Target, an RNA-binding S4 domain-containing protein from Actinomycetota: MRVDVWLWAVRLAKSRSVATAWCRAGHVRVNGSRVKPASSVKVGDTVEFRTDRDRVVDVVALLPRRVGAPEAVKAYVDRSPAPLPREYVAPAGVRDRGTGRPTKRERRALDRLRGRD

Starting binder: SSEYVYGQIFEIAHALQGLADEVGDPEAMRYGDILMELAERAYDNGDYERLLRLRRRLRRYLRRWRRRERRRRQQ

Here is the predicted structure of the unmutated complex.
């Protein structure tokens, strides 16, 4: 299963694009090695990634799709270090591939999704 | 069934987003994100008709996207 899809499916990333961007930025490691978005994960792998803090999780299950939070937390064991006090934690930057204003074509496609359904 | 159609949407959207990432198309990445958010809501609400409409729109988007990519590669 692709690591970027897995991170999204278990609700560790808010979107597929965020998970993909983490991998491209070098913020994701599987068993100690940096990975591509398309890199595979399997049960028993250790996934390290950075959000506003360092995260370390062990893969317990692969999921065929994104699931609700109760199921998602069962798919991994969280071994992340304790966070620093809130006053001292700076947000970690994660770049989305898309920033700025949508193009004309993109706007029409998004409007069709939101307006026609 | 709603589960079947949702599973198809999942597979098609992640195929689209995998290809879009390979060529660096952030517009298609955002489209896939929003479509999956809407599909998840429709699935959770049992809205089978909306799932069908979303699958149709996703298929149409991917077809048009592939045609645009073929033209770009001819250059």
């Amino acid at each position: 299963m692709r690591v970027d899809v897995w991170l999204w499916a278990v609700r560790l990333a808010k979107s597929r694009s965020v998970a993909t961007a983490w991998c491209r930025a070098g913020h994701v490691r599987v068993n100690g090695s940096r990975v591509k978005p398309a890199s595979s994960v399997k049960v028993g792998d250790t996934v390290e990634f950075r959000t506003d803090r360092d995260r370390v999780v062990d893969v317990v299950a692969l999921l065929p799709r994104r699931v609700g939070a109760p199921e998602a937390v069962k798919a991994y064991v969280d071994r992340s270090p304790a966070p620093l006090p809130r006053e001292y934690v700076a947000p970690a930057g994660v770049r989305d591939r898309g920033t700025g204003r949508p193009t004309k074509r993109e706007r029409r496609a998004l409007d069709r999704l939101r307006g026609r359904d | 069934s709603s589960e079947y159609v949702y599973g198809q949407i999942f597979e098609i959207a992640h195929a689209l987003q995998g290809l879009a990432d390979e060529v660096g198309d952030p517009e298609a990445m955002r489209y896939g994100d929003i479509l999956m958010e809407l599909a998840e809501r429709a699935y959770d609400n049992g809205d089978y008709e909306r799932l069908l409409r979303l699958r149709r729109r996703l298929r149409r988007y991917l077809r048009r996207w592939r045609r645009r990519e073929r033209r770009r590669r001819q250059q």

Everything described here, structures and outcomes alike, is computed by a structure prediction model rather than measured, and real binding may differ.

### M29E

Met29 sits on the binder's helix 2, where its side chain lies against the target's Ser17 and Thr20. M29E replaces this flexible nonpolar chain with a negatively charged one. The mutant is a far poorer predicted binder than the starting design, which remains the running best. The model finds no placement it trusts, so Glu29's contacts cannot be read. Probably a charged group is a poor substitute for a nonpolar one at this contact.

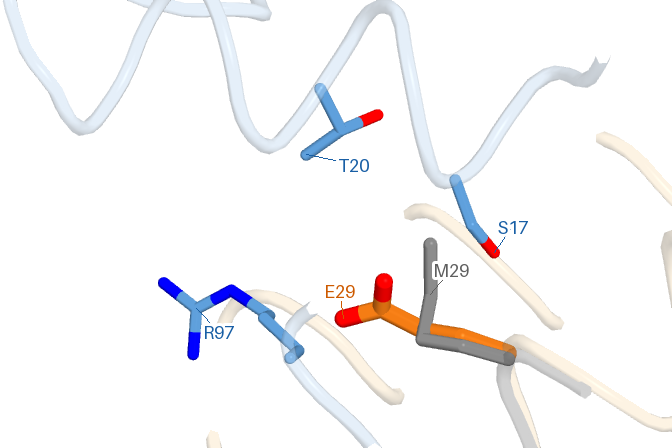
The M29E mutant laid onto the earlier design's pose, with the old side chain in gray, the new one in orange and the target's Ser17, Thr20 and Arg97 in blue. In every panel, a dashed line is a polar contact in that particular model; the description keeps to bonds found in a majority of the models.

### G18N

Gly18, on helix 1 of the binder, has no side chain and makes only marginal contact with the target's Arg2 and Arg16. G18N adds a short polar amide. Predicted affinity rises plainly, and Asn18 is carried forward in the new running best. It hydrogen-bonds to Arg2 and Arg16 and also rests against Arg2, while the binder's Asp33 gains a hydrogen bond to the backbone of Arg16. The likely gain is a polar group where glycine offered none.

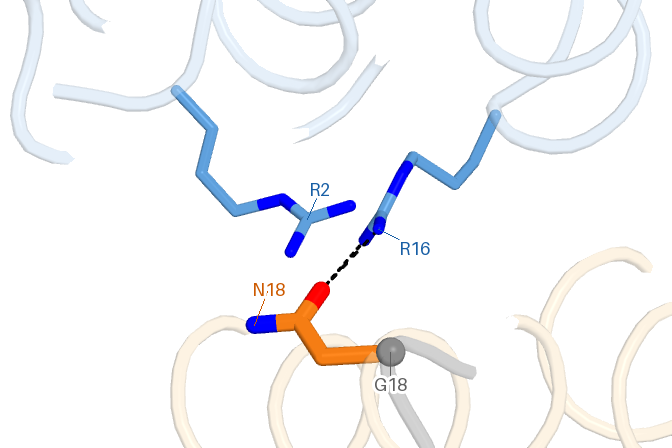
Close-up of G18N with the target's Arg2 and Arg16.

### D21F

Binder residue Asp21, further along helix 1, touches the target's Thr20 and forms a salt bridge with Arg24. D21F exchanges the acid for a large aromatic ring. The mutant scores far below the running best, which is kept. Phe21 does touch Thr20, Arg24 and Pro37, but the salt bridge is gone. Nearby, Met29 loses Thr20, and Asp33 loses its contact with Ser17 and its hydrogen bond to the backbone of Arg16. The ring's added contact apparently does not repay the lost charge pairing.

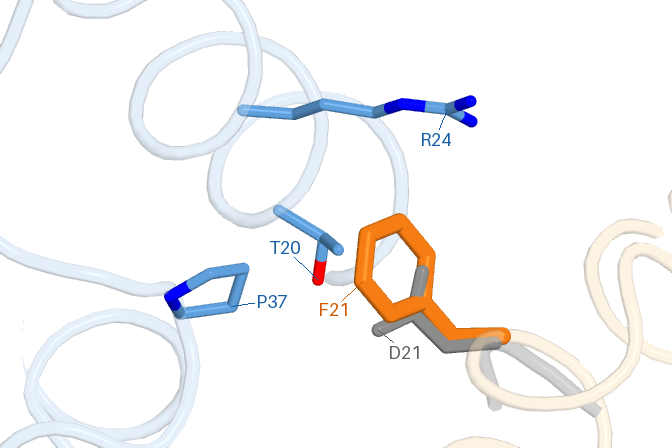
Close-up of D21F, the old binder laid onto the new pose, with the target's Thr20, Arg24 and Pro37.

### H14F + Q17K

Two helix 1 residues change together. His14 touches the target's Val5, Trp8 and Arg16 and hydrogen-bonds to Arg16; Gln17 also lies against Arg16. H14F keeps an aromatic ring but drops the polar nitrogens, and Q17K introduces a positive charge. The double mutant comes out far behind in the prediction, so neither mutation is kept. With no reliable pose, the new contacts are unknown. Both changes look unfavorable beside an arginine, one losing a hydrogen bond and the other adding like charge, but their shares cannot be separated here.

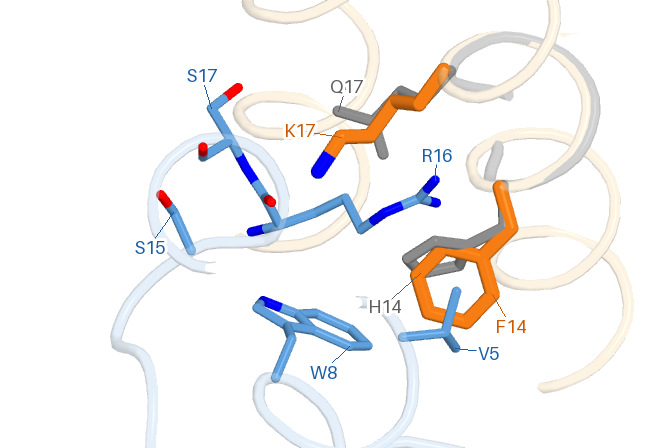
Close-up of H14F + Q17K laid onto the earlier design's pose, with the target's Val5, Trp8, Ser15, Arg16 and Ser17.

### Q17I + N18Q

Gln17 rests on the target's Arg16, and its neighbor Asn18 hydrogen-bonds to Arg2 and Arg16. Q17I makes the first position nonpolar; N18Q keeps the amide at the second but lengthens the side chain. Predicted affinity falls steeply, and the running best stands. The model settles on no dependable pose. Ile17 cannot offer Arg16 a polar side chain, which may contribute, though the pair leaves open which mutation does the harm.

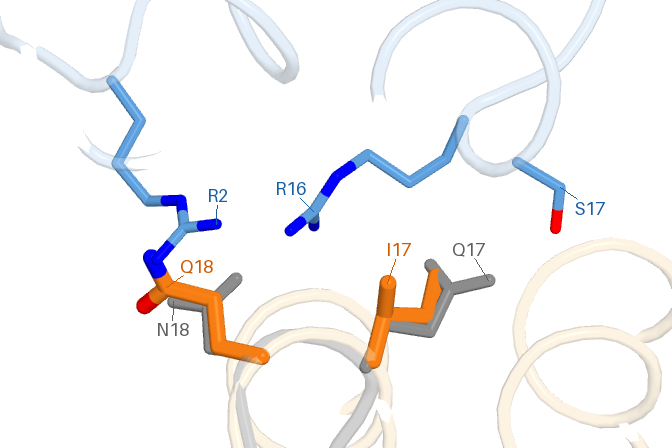
Close-up of Q17I + N18Q laid onto the earlier design's pose, with the target's Arg2, Arg16 and Ser17.

### E40L

Glu40, on the binder's helix 2, forms salt bridges with two target arginines, Arg11 and Arg66. E40L puts a nonpolar side chain of moderate size in its place. The mutant is a poorer predicted binder, by a clear but not extreme margin, and Glu40 is retained. Leu40 still lies against Arg66, but both of its salt bridges disappear, as does one between the binder's Glu3 and the target's Arg65. Lost charge pairing is the likely cause.

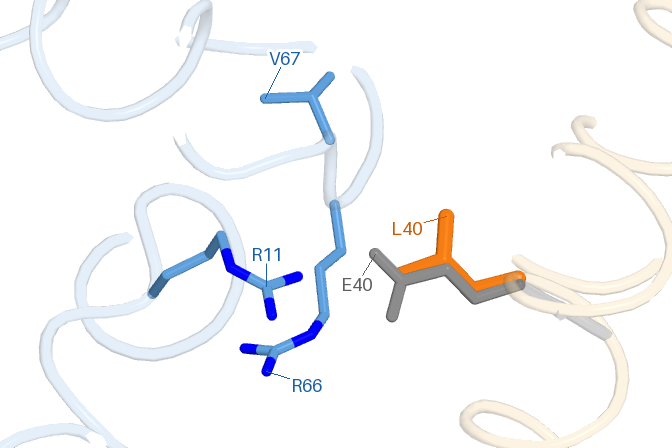
Close-up of E40L, the old binder laid onto the new pose, with the target's Arg11, Arg66 and Val67.

### F10D + E40A

Phe10, on helix 1, lies against the target's Trp8, Pro64 and Arg65, while Glu40 pairs with Arg11 and Arg66. F10D trades an aromatic ring for a short acid, and E40A removes the acid on helix 2. This mutant scores far below the running best, which does not change. No confident arrangement emerges from the model. Losing Glu40's charge probably contributes, in keeping with E40L, but the effect of F10D cannot be judged from this pair.

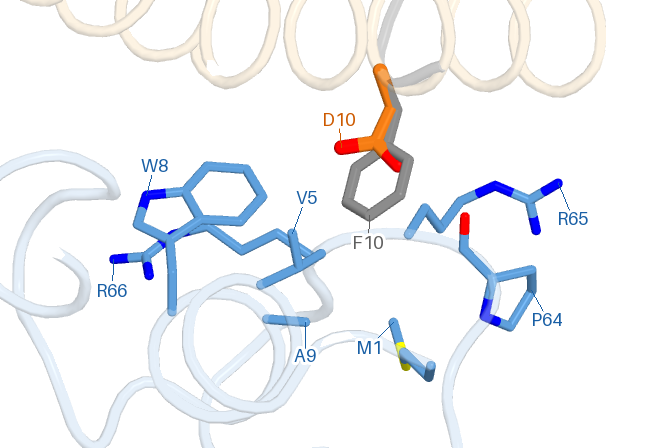
Close-up of F10D laid onto the earlier design's pose, with the target's Met1, Val5, Trp8, Ala9, Pro64, Arg65 and Arg66.

### H14Y + M29E

His14 contacts Val5, Trp8 and Arg16 of the target, with a hydrogen bond to Arg16, and Met29 covers Ser17 and Thr20. H14Y substitutes a larger ring bearing a hydroxyl, combined with the M29E mutation already seen alone. Predicted affinity is far lower than that of the running best, and both original residues stay. The pose is again too uncertain to reveal contacts. M29E alone could account for the result, so the pair says little about Tyr14.

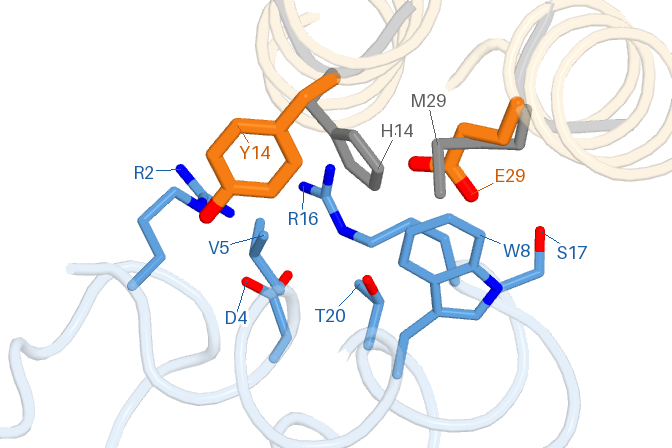
Close-up of H14Y + M29E laid onto the earlier design's pose, with the target's Arg2, Asp4, Val5, Trp8, Arg16, Ser17 and Thr20.

### D33L

Asp33, on helix 2, touches the target's Ser15 and Ser17. Its side chain hydrogen-bonds to Ser17 and to the backbone of Arg16 and Ser17. D33L swaps the acid for a nonpolar chain of similar reach. The mutant comes out far behind in the prediction, and Asp33 is kept. No trustworthy pose is available for Leu33. Leucine's side chain cannot form hydrogen bonds, so losing that whole set is the probable reason.

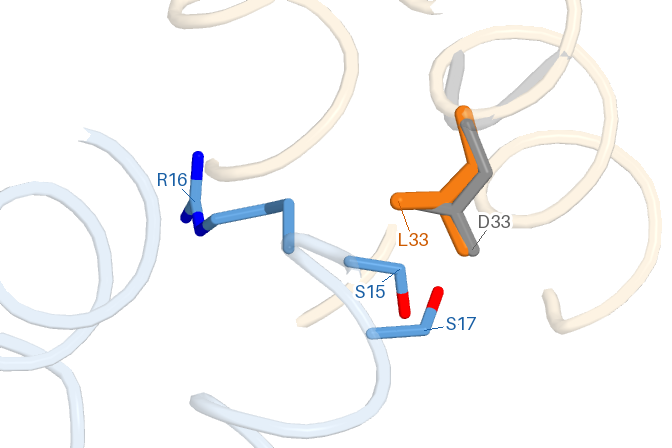
Close-up of D33L laid onto the earlier design's pose, with the target's Ser15, Arg16 and Ser17.

### E40N

Position 40 changes again, this time alone and to a polar residue. Glu40 holds salt bridges to the target's Arg11 and Arg66; E40N keeps some hydrogen-bonding ability but has no charge and a shorter side chain. It is a far poorer predicted binder, leaving the running best in place. The model is not sure where this mutant sits. Polarity without negative charge seems insufficient beside two arginines.

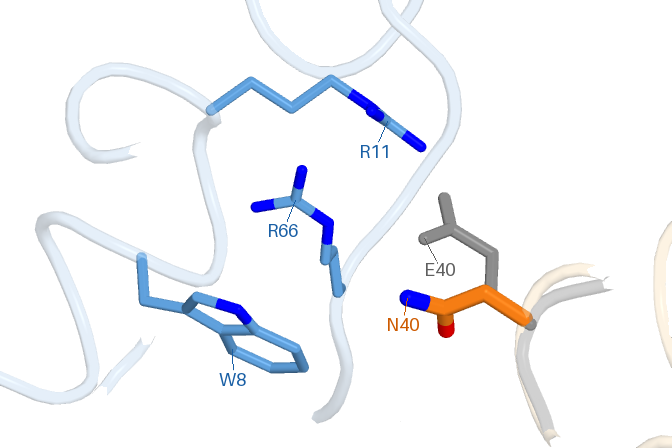
Close-up of E40N laid onto the earlier design's pose, with the target's Trp8, Arg11 and Arg66.

### D21E

Asp21 touches Thr20 and pairs with Arg24 on the target. D21E retains the negative charge and lengthens the side chain by one carbon. Predicted affinity is essentially level with that of the running best, and Asp21 stays. Glu21 forms salt bridges with both Arg2 and Arg24, touches Thr20 and Pro37, and makes a hydrogen bond from its own backbone to Arg24. The preserved charge probably explains why little is lost; why the extra contacts bring no gain is unclear.

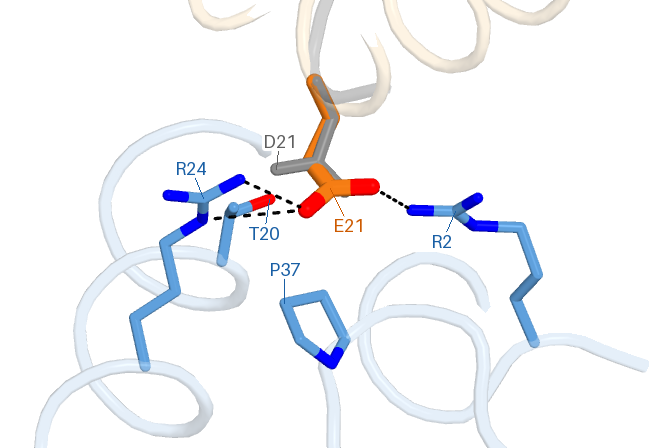
Close-up of D21E, the old binder laid onto the new pose, with the target's Arg2, Thr20, Arg24 and Pro37.

### H14F

Here H14F is tried by itself. His14 touches the target's Val5, Trp8 and Arg16 and hydrogen-bonds to Arg16. The single mutant scores far below the running best, so His14 remains. Phe14 still lies against Val5 and Trp8, but its contacts with Arg16 are lost and the binder's pose shifts. Gln17 picks up a hydrogen bond to Arg16, evidently without making up the difference. The missing polar group at position 14 is the likely culprit.

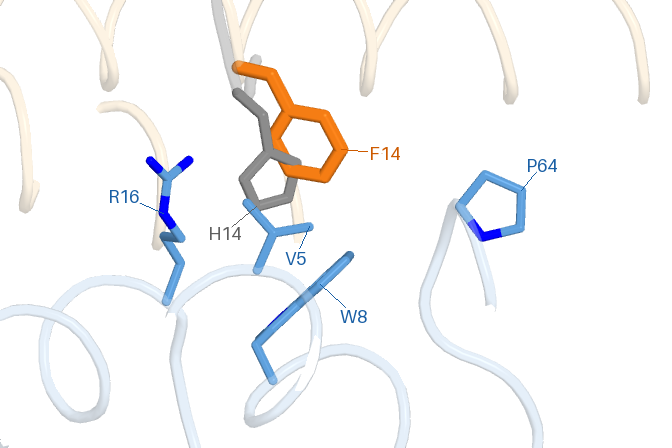
Close-up of H14F with the target's Val5, Trp8, Arg16 and Pro64.

### N18E + E40R

Asn18 hydrogen-bonds to the target's Arg2 and Arg16, and Glu40 pairs with Arg11 and Arg66. N18E adds a negative charge on helix 1, while E40R reverses the charge on helix 2. The double mutant's predicted affinity falls far below the running best, which carries on unchanged. No contacts can be assigned with confidence. Arg40 would place like charge near two arginines, a likely penalty, but the effect of Glu18 remains unresolved.

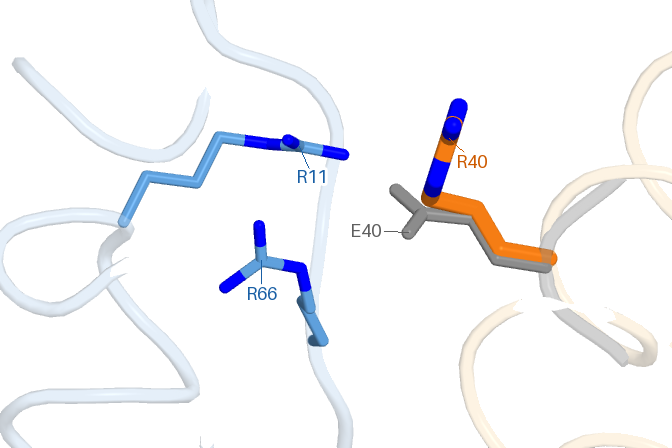
Close-up of E40R laid onto the earlier design's pose, with the target's Arg11 and Arg66.

### S1Q + F10E

Ser1, in the binder's leading loop, has no lasting contact with the target. Phe10 lies against Trp8, Pro64 and Arg65. S1Q enlarges a polar side chain, and F10E replaces the aromatic ring with an acid. The double mutant is a better predicted binder, and both mutations enter the running best. Glu10 stays against Trp8 and Arg65 and hydrogen-bonds to the backbone of Arg66; Gln1 still touches nothing steadily. An acid near arginine is a plausible source of the gain, although the two mutations are not tested apart.

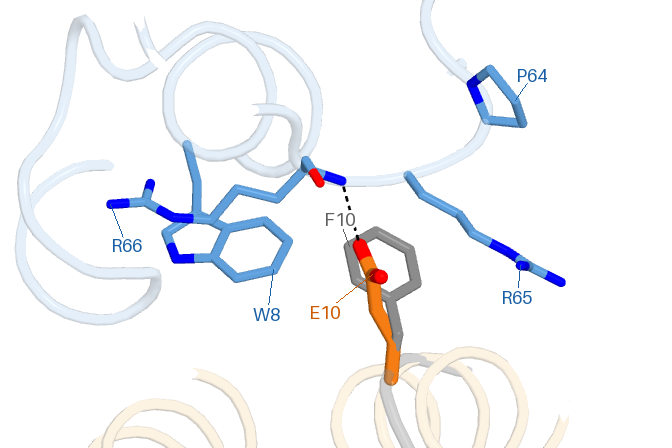
Close-up of F10E, the old binder laid onto the new pose, with the target's Trp8, Pro64, Arg65 and Arg66.

### E49R

Glu49 lies on the binder's helix 3 and makes no steady contact with the target. E49R reverses its charge. The mutant scores about the same as the running best and is not carried forward. Arg49 makes no steady contact either, which fits the lack of a visible effect.

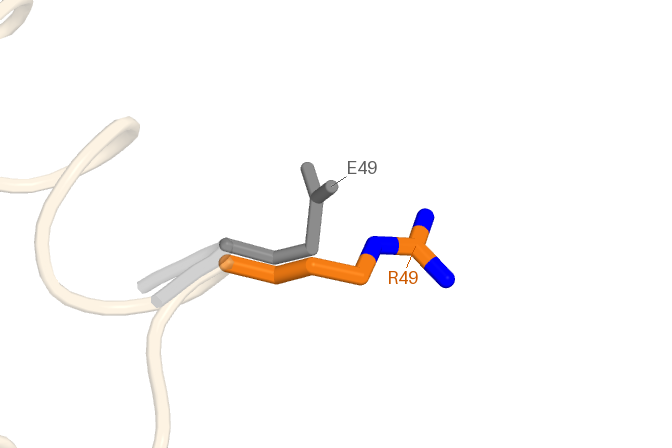
Close-up of E49R, where no target residue is close enough to be drawn.

### R57K

Arg57, also on helix 3, has no steady contact with the target. R57K preserves the positive charge in a different side chain. Predicted affinity is practically unchanged, and Arg57 stays. Lys57 gains no lasting contact. The salt bridge between the binder's Glu3 and the target's Arg65 disappears, yet the prediction hardly responds; the contacts do not explain why.

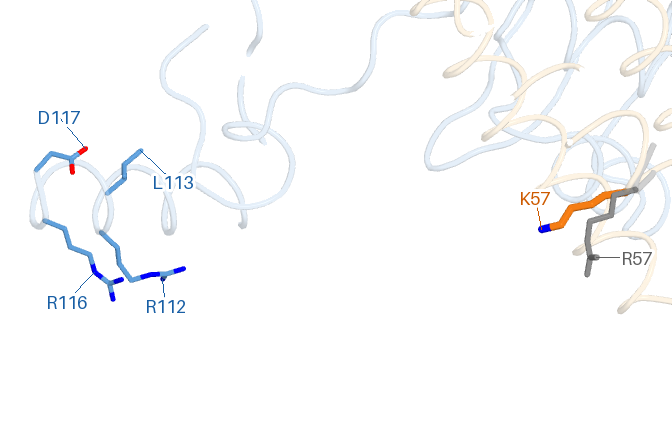
Close-up of R57K with the target's Arg112, Leu113, Arg116 and Asp117.

### The overall best

The best design is the starting binder with G18N + S1Q + F10E, and its predicted affinity is far higher than that of the start: QSEYVYGQIEEIAHALQNLADEVGDPEAMRYGDILMELAERAYDNGDYERLLRLRRRLRRYLRRWRRRERRRRQQ

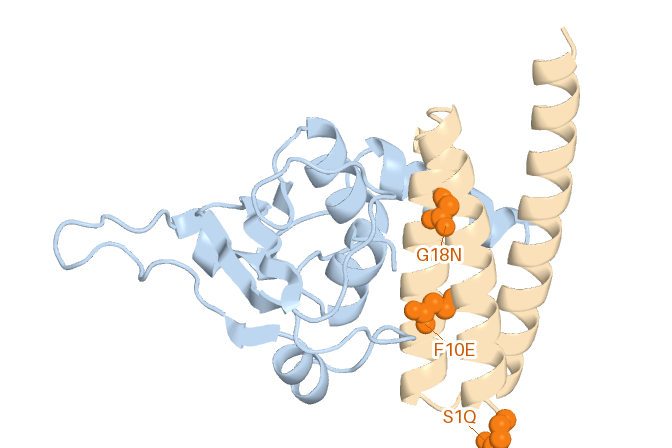
The whole final complex, with the target in pale blue, the binder in pale orange and the side chains that differ from the start as orange spheres.

### What this target wants from a binder

The predictions favor a binder whose first two helices answer an arginine-rich surface with well-placed acids and polar groups. At position 40, glutamate is favored for Arg11 and Arg66: leucine and asparagine each do worse alone. At position 21, either acid serves beside Arg24, whereas phenylalanine does not. Asp33 appears important for its hydrogen bonds around Arg16 and Ser17, and leucine is a poor replacement.

Position 14 favors histidine, which combines a ring for Val5 and Trp8 with a polar group for Arg16; phenylalanine supplies only the ring. Asn18 improves on glycine by reaching Arg2 and Arg16, while glutamine and glutamate there were tried only alongside other mutations. Gln17 also meets Arg16, but its own importance is not isolated. Met29 suits Ser17 and Thr20 better than glutamate does, so negative charge is not welcome everywhere.

At position 10, glutamate looks favorable near Arg65 and Arg66, with the caution that it arrived together with S1Q. Aspartate there was tested only with the loss of Glu40. On helix 3, the mutations at positions 49 and 57 change little, so the predictions favor spending design effort on the first two helices. There, the changes to avoid are removing an acid that pairs with arginine, placing positive charge beside the arginines, and giving up hydrogen bonds for purely nonpolar contact.